The target is ureidoglycolate hydrolase from Alphaproteobacteria.

Target sequence: MSASNAIVAKPATPENFARYGKVYDLADDADRQVIWTKGDGWNDGFTRTPLIDGSGHLGITRGGAAPWFCTAMERHPQTEEALFCAAEPIILAVAPASDADAPQHDEIEAFVIAPGQAVVMHRNVWHDACRGLSRPAAYYWMAICGLGESPWVPVEGGPRRVEALEGQGA

Starting minibinder sequence: SYTFEELVELARKDIQHLMDSGYNGADIMEYALDFFGKTGFTSRERIKDAVLEIVKDAGNEEVYNQLLAL

The predicted pose of the binder on its target:
Amino acid sequence: MSASNAIVAKPATPENFARYGKVYDLADDADRQVIWTKGDGWNDGFTRTPLIDGSGHLGITRGGAAPWFCTAMERHPQTEEALFCAAEPIILAVAPASDADAPQHDEIEAFVIAPGQAVVMHRNVWHDACRGLSRPAAYYWMAICGLGESPWVPVEGGPRRVEALEGQGA
Amino acid sequence: SYTFEELVELARKDIQHLMDSGYNGADIMEYALDFFGKTGFTSRERIKDAVLEIVKDAGNEEVYNQLLAL
């Protein structure tokens, strides 16, 4: 029935997100991509290398909720884009950067970004606005703004339904 | 940029795929609000009228009636 059109978001890991970009885990001190320091009553973690390869603006988006239809995507040829939760987990739908002029229905994948994680998309990775797992969620992003237009392009082959895992925070 | 009529023709293919996948009228309306909204067309009534026409042309009476109830 609707299963052939739907995908279920999976937790982002450095391994499963690698074709789209990097995943940092700042929730604990096991990620070797993060340098940790400690003082009295606090500790710090920061990424070993700059988060994006340019002087990014900090932004915030207030997204809706899963499930949703990914109807169209955008991409940014002139900037990477980092994303991280404001408070609650979010779902990021992506498709690979390619020479194609549109994102492809069959190539869309979806990832859960948990509090304490940050992802950085490569340039030209197709993406949609993120959504919360079961209710609206806000998220921060960092990217270089003002470099030109990034139009929304309809998904070739039809919209992709994106769902949260059953029982995954819902 | 797209005209509304051009977007309606693109949406026709998408809505056919959604109906073939078993989605109901409310789901299709949710799709349409996002699809047209991303391109700057935000009139719910104009969008609903376009969706009704698409579904009527496709001959899907069940989904058409579901849309009318919205």

All structures and effects on binding described here are predicted by computation, and none has been measured.

The first mutant carries E30F, in helix 2 of the binder, and is predicted to bind more weakly than the starting design. E30 forms a salt bridge with target R161 and rests against target F69, whereas the phenylalanine finds no lasting partner. Elsewhere, binder L18 and Y23 lose their packing against target P159 and N5, respectively, and binder K38 comes close to the like charge of target R131. The likely cost is the loss of a charge pair with nothing to replace it. E30 stays.

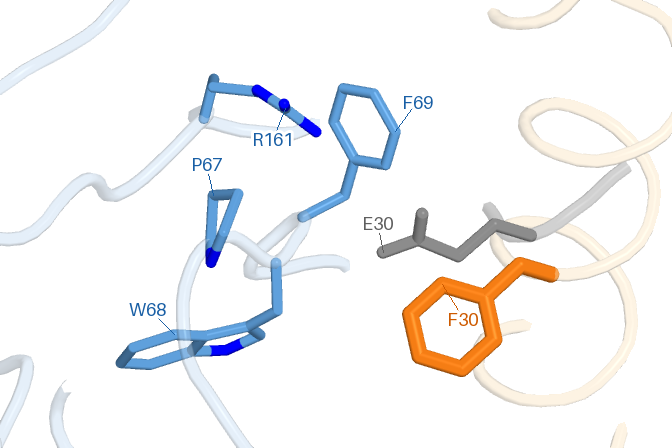
E30F is shown with target P67, W68, F69 and R161, with the old side chain in gray, the new one in orange and the target residues in blue. Each close-up shows one of several predicted models, with close polar atoms joined by dashes; some don't hold up in repeat predictions, and the text doesn't count them.

The substitution H17I, in helix 1, is predicted to strengthen binding greatly. Histidine and isoleucine both only graze the target loop residues G157 and G158, while binder Y23 exchanges its packing against target N5 for a hydrogen bond. These small changes do not account for so large an effect. A nonpolar side chain may sit more comfortably beside the glycines or support the binder's own fold, but both ideas are conjecture. This mutant becomes the best design so far.

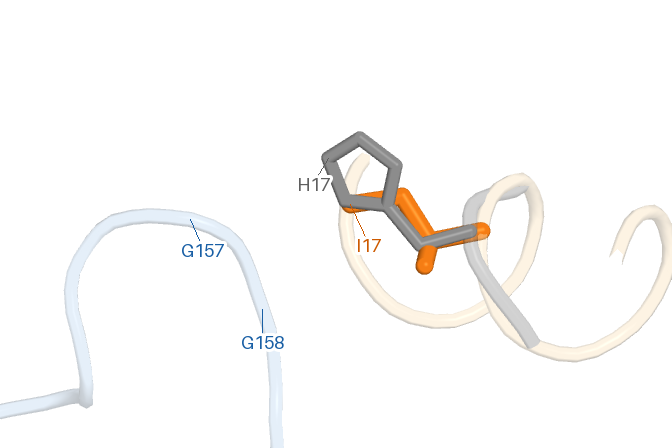
H17I is shown beside target G157 and G158.

Adding L10I, also in helix 1, is predicted to improve binding. The leucine scarcely reaches target P154, but the isoleucine packs against its ring. The two side chains have the same size and similar hydrophobicity, and differ in where they branch. The gain therefore seems to come from shape, with the branch nearer the backbone presenting a better nonpolar surface to the proline. L10I is carried forward with H17I.

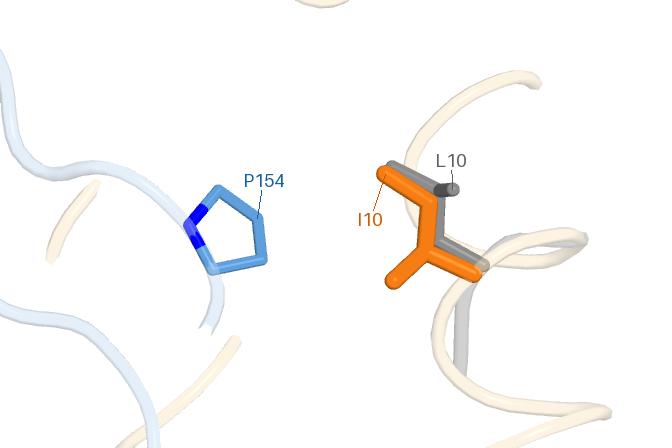
L10I is shown with target P154.

With T39F in helix 2, predicted binding is stronger than for the best design so far. The threonine has no persistent contact with the target, while the phenylalanine lies against target A72, W152 and P154. A methyl group, an indole and a proline ring make a suitable setting for an aromatic side chain, and covering them plausibly outweighs the loss of a contact between binder Y23 and target A3. T39F joins the substitutions already kept.

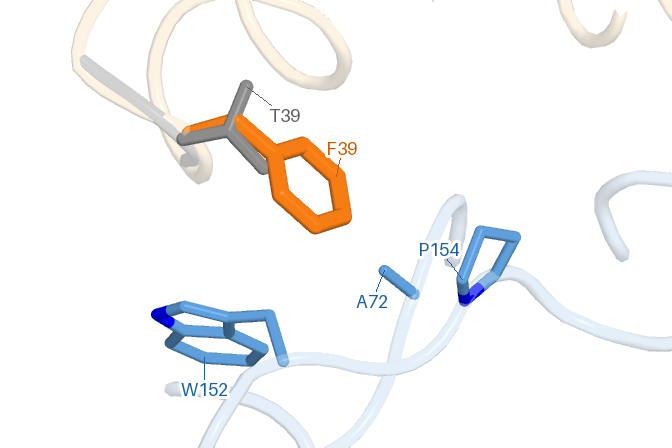
T39F is shown with target A72, W152 and P154.

S21H, in helix 1, leaves predicted binding about the same. The serine brushes M1, S2 and N5 at the target's N terminus, and the larger histidine settles against target S4 and N5. Chain ends are often mobile and exposed to water, which may be why closer contact here brings no clear return. The substitution is not kept.

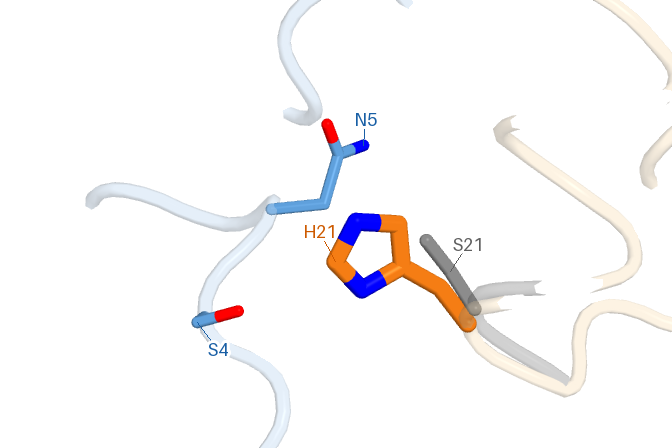
S21H is shown next to target S4 and N5.

The helix 1 substitution D14F is predicted to impair binding severely. Both side chains lie against target P159, but with phenylalanine the binder shifts on the target. Binder L18 leaves target P159, binder D27 leaves target F69, and the salt bridge from binder E30 to target R161 breaks. The new position lets binder Y23 hydrogen-bond to target R161 and binder Y31 touch target W68, but it also brings binder K38 near the positive charge of target R131. The small, charged aspartate appears to suit this site in a way that a large hydrophobic group does not, and it is retained.

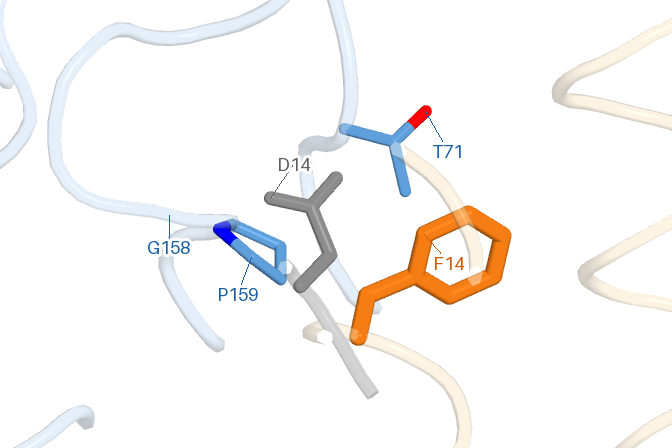
D14F is shown with target T71, G158 and P159.

Predicted binding is much weaker with L18F, a turn further along helix 1. The phenylalanine has the same partners as the leucine, target F69 and P159, and the losses appear on binder helix 2. There D27 loses contact with target F69, E30 loses its salt bridge to target R161, and D34 no longer packs against target T71. Leucine probably fills the available space already, so that a wider, rigid ring disturbs the seating of the neighboring helix. The best design so far keeps L18.

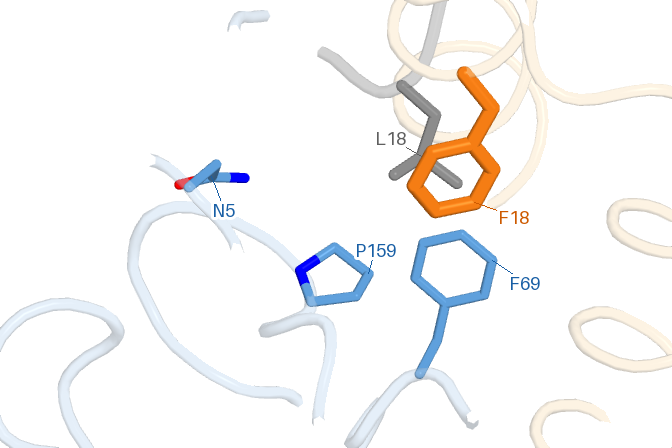
L18F is shown among target N5, F69 and P159.

The mutant S21N shows no appreciable change in predicted binding. In place of the serine's glancing contacts, the asparagine reaches from helix 1 to pack against target A3 and N5 and form a hydrogen bond with target S4. An exposed hydrogen bond largely replaces bonds to water, so its net value can be small. As with histidine, added contact with the target's N terminus seems to count for little, and S21 remains.

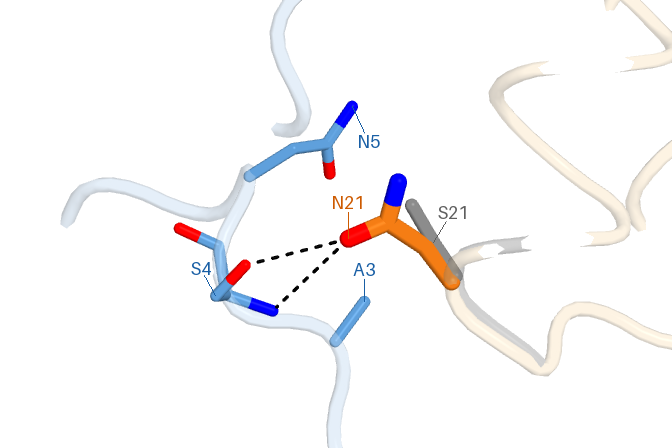
S21N is shown with target A3, S4 and N5.

Y2K, in the loop at the binder's N terminus, is predicted to leave binding essentially unchanged. The tyrosine rests on target P154, and so does the lysine, presumably through the methylene groups of its side chain. An aromatic ring is evidently not required here, and a positive charge offers no clear advantage. The substitution is set aside.

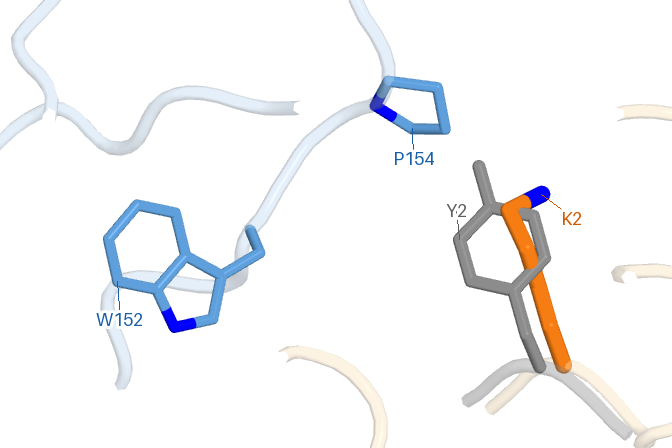
Y2K is shown near target W152 and P154.

Y2R, at the same loop position, also has little effect on predicted binding. Arginine preserves the tyrosine's contact with target P154. Binder I10, F35 and F39 pack against that proline too, which may make the identity of residue 2 unimportant. The best design so far retains its tyrosine.

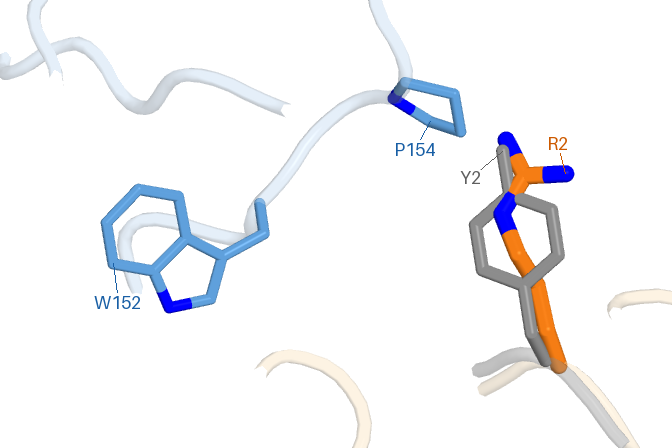
Y2R is shown near target W152 and P154.

In helix 2, E30V is predicted to weaken binding. The glutamate's salt bridge to target R161 disappears, and the valine makes no stable contact of its own. No other contacts change, which makes this a cleaner comparison than E30F. A small and a large hydrophobic residue both fall short of glutamate, suggesting that what matters is a negative charge within reach of the arginine. E30 is kept.

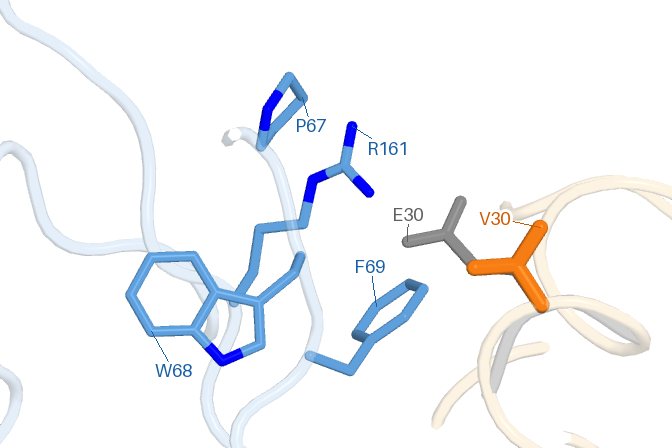
E30V is shown with target P67, W68, F69 and R161.

With G22E, in the loop between binder helices 1 and 2, predicted binding is about level with the best design so far. The glycine has no regular partner on the target, and the glutamate lies against target M1. The loop tolerates a side chain here, but as at binder position 21, touching the end of the target chain appears to add little. G22E is not carried forward.

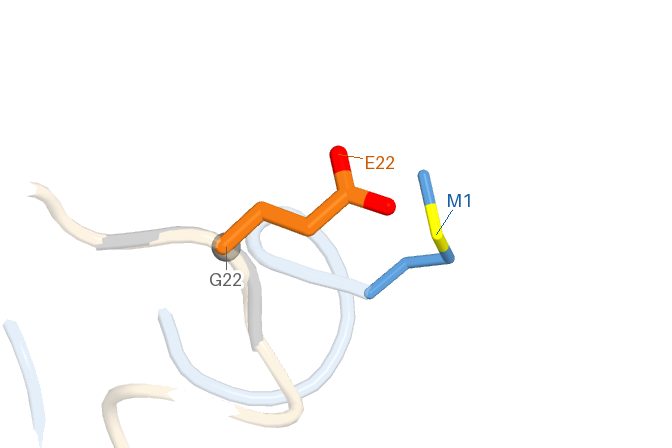
G22E is shown beside target M1.

The helix 2 substitution K38S is predicted to impair binding. The lysine forms a salt bridge with target D128, hydrogen-bonds to target T71 and the backbone of target A72, and lies along target W152. Serine makes only faint contact with T71 and W152. Binder D34, a helical turn away, also loses its hydrogen bond and packing with target T71. Lysine probably suits the site because it combines a long nonpolar stem with a charged tip, and it may help hold its neighbor against the target as well. K38 stays.

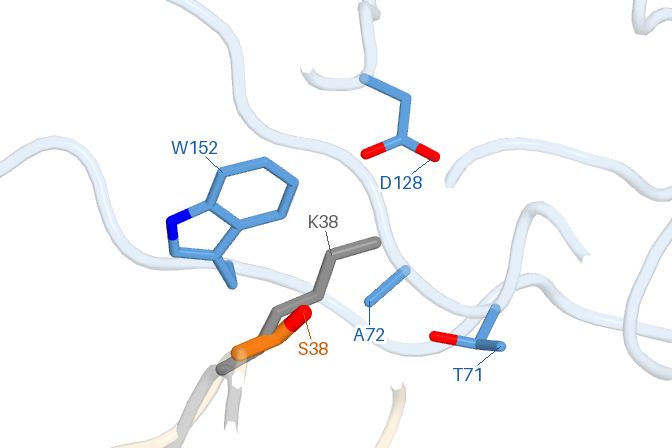
K38S is shown with target T71, A72, D128 and W152.

Y23F, in the loop after helix 1, is predicted to be roughly neutral for binding. The phenylalanine sits against target N5, F69 and R161 just as the tyrosine does. Because only the hydroxyl group is removed, the comparison suggests that whatever this position contributes comes mainly from the ring. The tyrosine is left in place.

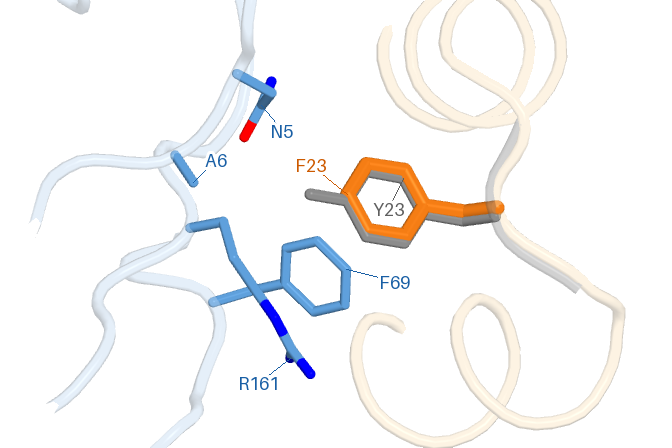
Y23F is shown with target N5, A6, F69 and R161.

For the helix 1 mutant D14M, predicted binding is far weaker. The methionine keeps the aspartate's contact with target P159 and adds one with target G158, so the contacts alone do not explain the result. Nor is there the shift seen with D14F. Both replacements are longer than aspartate and lack its charge, which points to a preference for a short or acidic side chain without separating the two properties. D14 is retained.

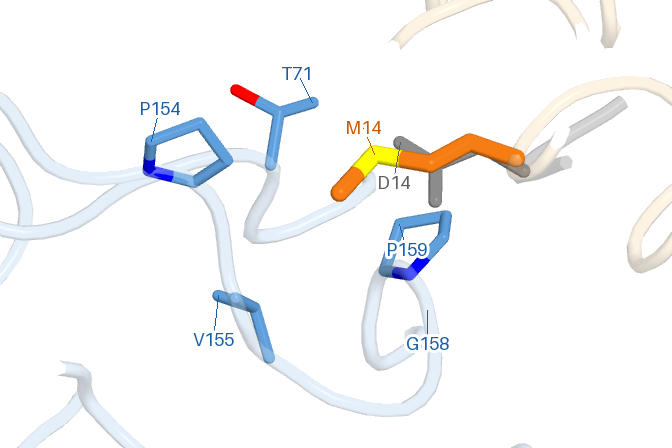
D14M is shown with target T71, P154, V155, G158 and P159.

Y2M, in the binder's N-terminal loop, makes no clear difference to predicted binding. Unlike tyrosine, lysine and arginine, methionine does not hold a contact with target P154. Since the contact can go without an evident penalty, it probably contributes little. The substitution is not adopted.

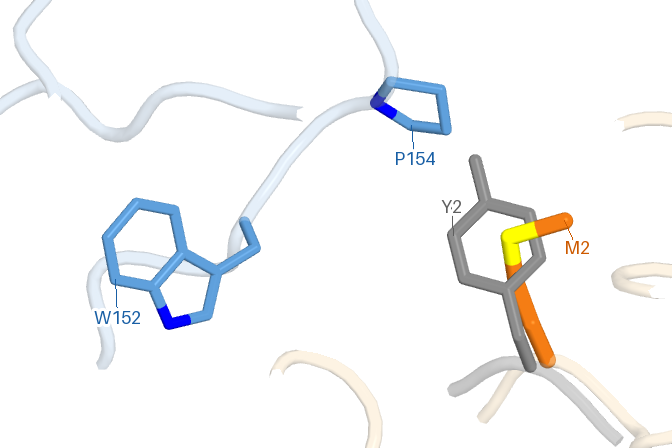
Y2M is shown with target W152 and P154.

The best design overall combines L10I, H17I and T39F. It is predicted to bind much more strongly than the starting design, and its interface is modelled with confidence.

Final sequence: SYTFEELVEIARKDIQILMDSGYNGADIMEYALDFFGKFGFTSRERIKDAVLEIVKDAGNEEVYNQLLAL

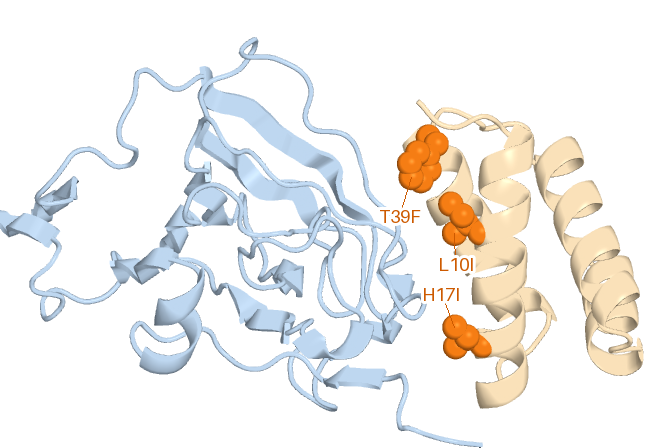
The whole final complex is shown with the target in pale blue, the binder in pale orange and the side chains introduced by L10I, H17I and T39F as orange spheres.

Against this target, the predictions favor closely fitted nonpolar side chains together with matched charges. On binder helix 1, they favor isoleucine at position 10, against target P154, and at position 17, where the large predicted benefit has no clear explanation in the contacts. On helix 2, they favor phenylalanine at position 39, covering target A72, W152 and P154. Binder L18, Y23, D27 and Y31 surround target F69, and binder F35 spans target T71 and P154. Tyrosine and phenylalanine serve about equally at position 23.

The favored charges are a glutamate at binder position 30, facing target R161, and a lysine at position 38, long enough to pass target W152 and reach target D128. Binder D34 pairs with target R131 and hydrogen-bonds to target T71, although its role, like those of binder D27, Y31 and F35, is inferred from the modelled contacts alone.

The predictions disfavor replacing binder E30 with a hydrophobic residue, shortening K38 to serine and, above all, placing a larger hydrophobic residue at D14 or a phenylalanine at L18. They are largely indifferent to the substitutions tried at binder positions 2, 21 and 22, where contacts can change with little effect on predicted binding.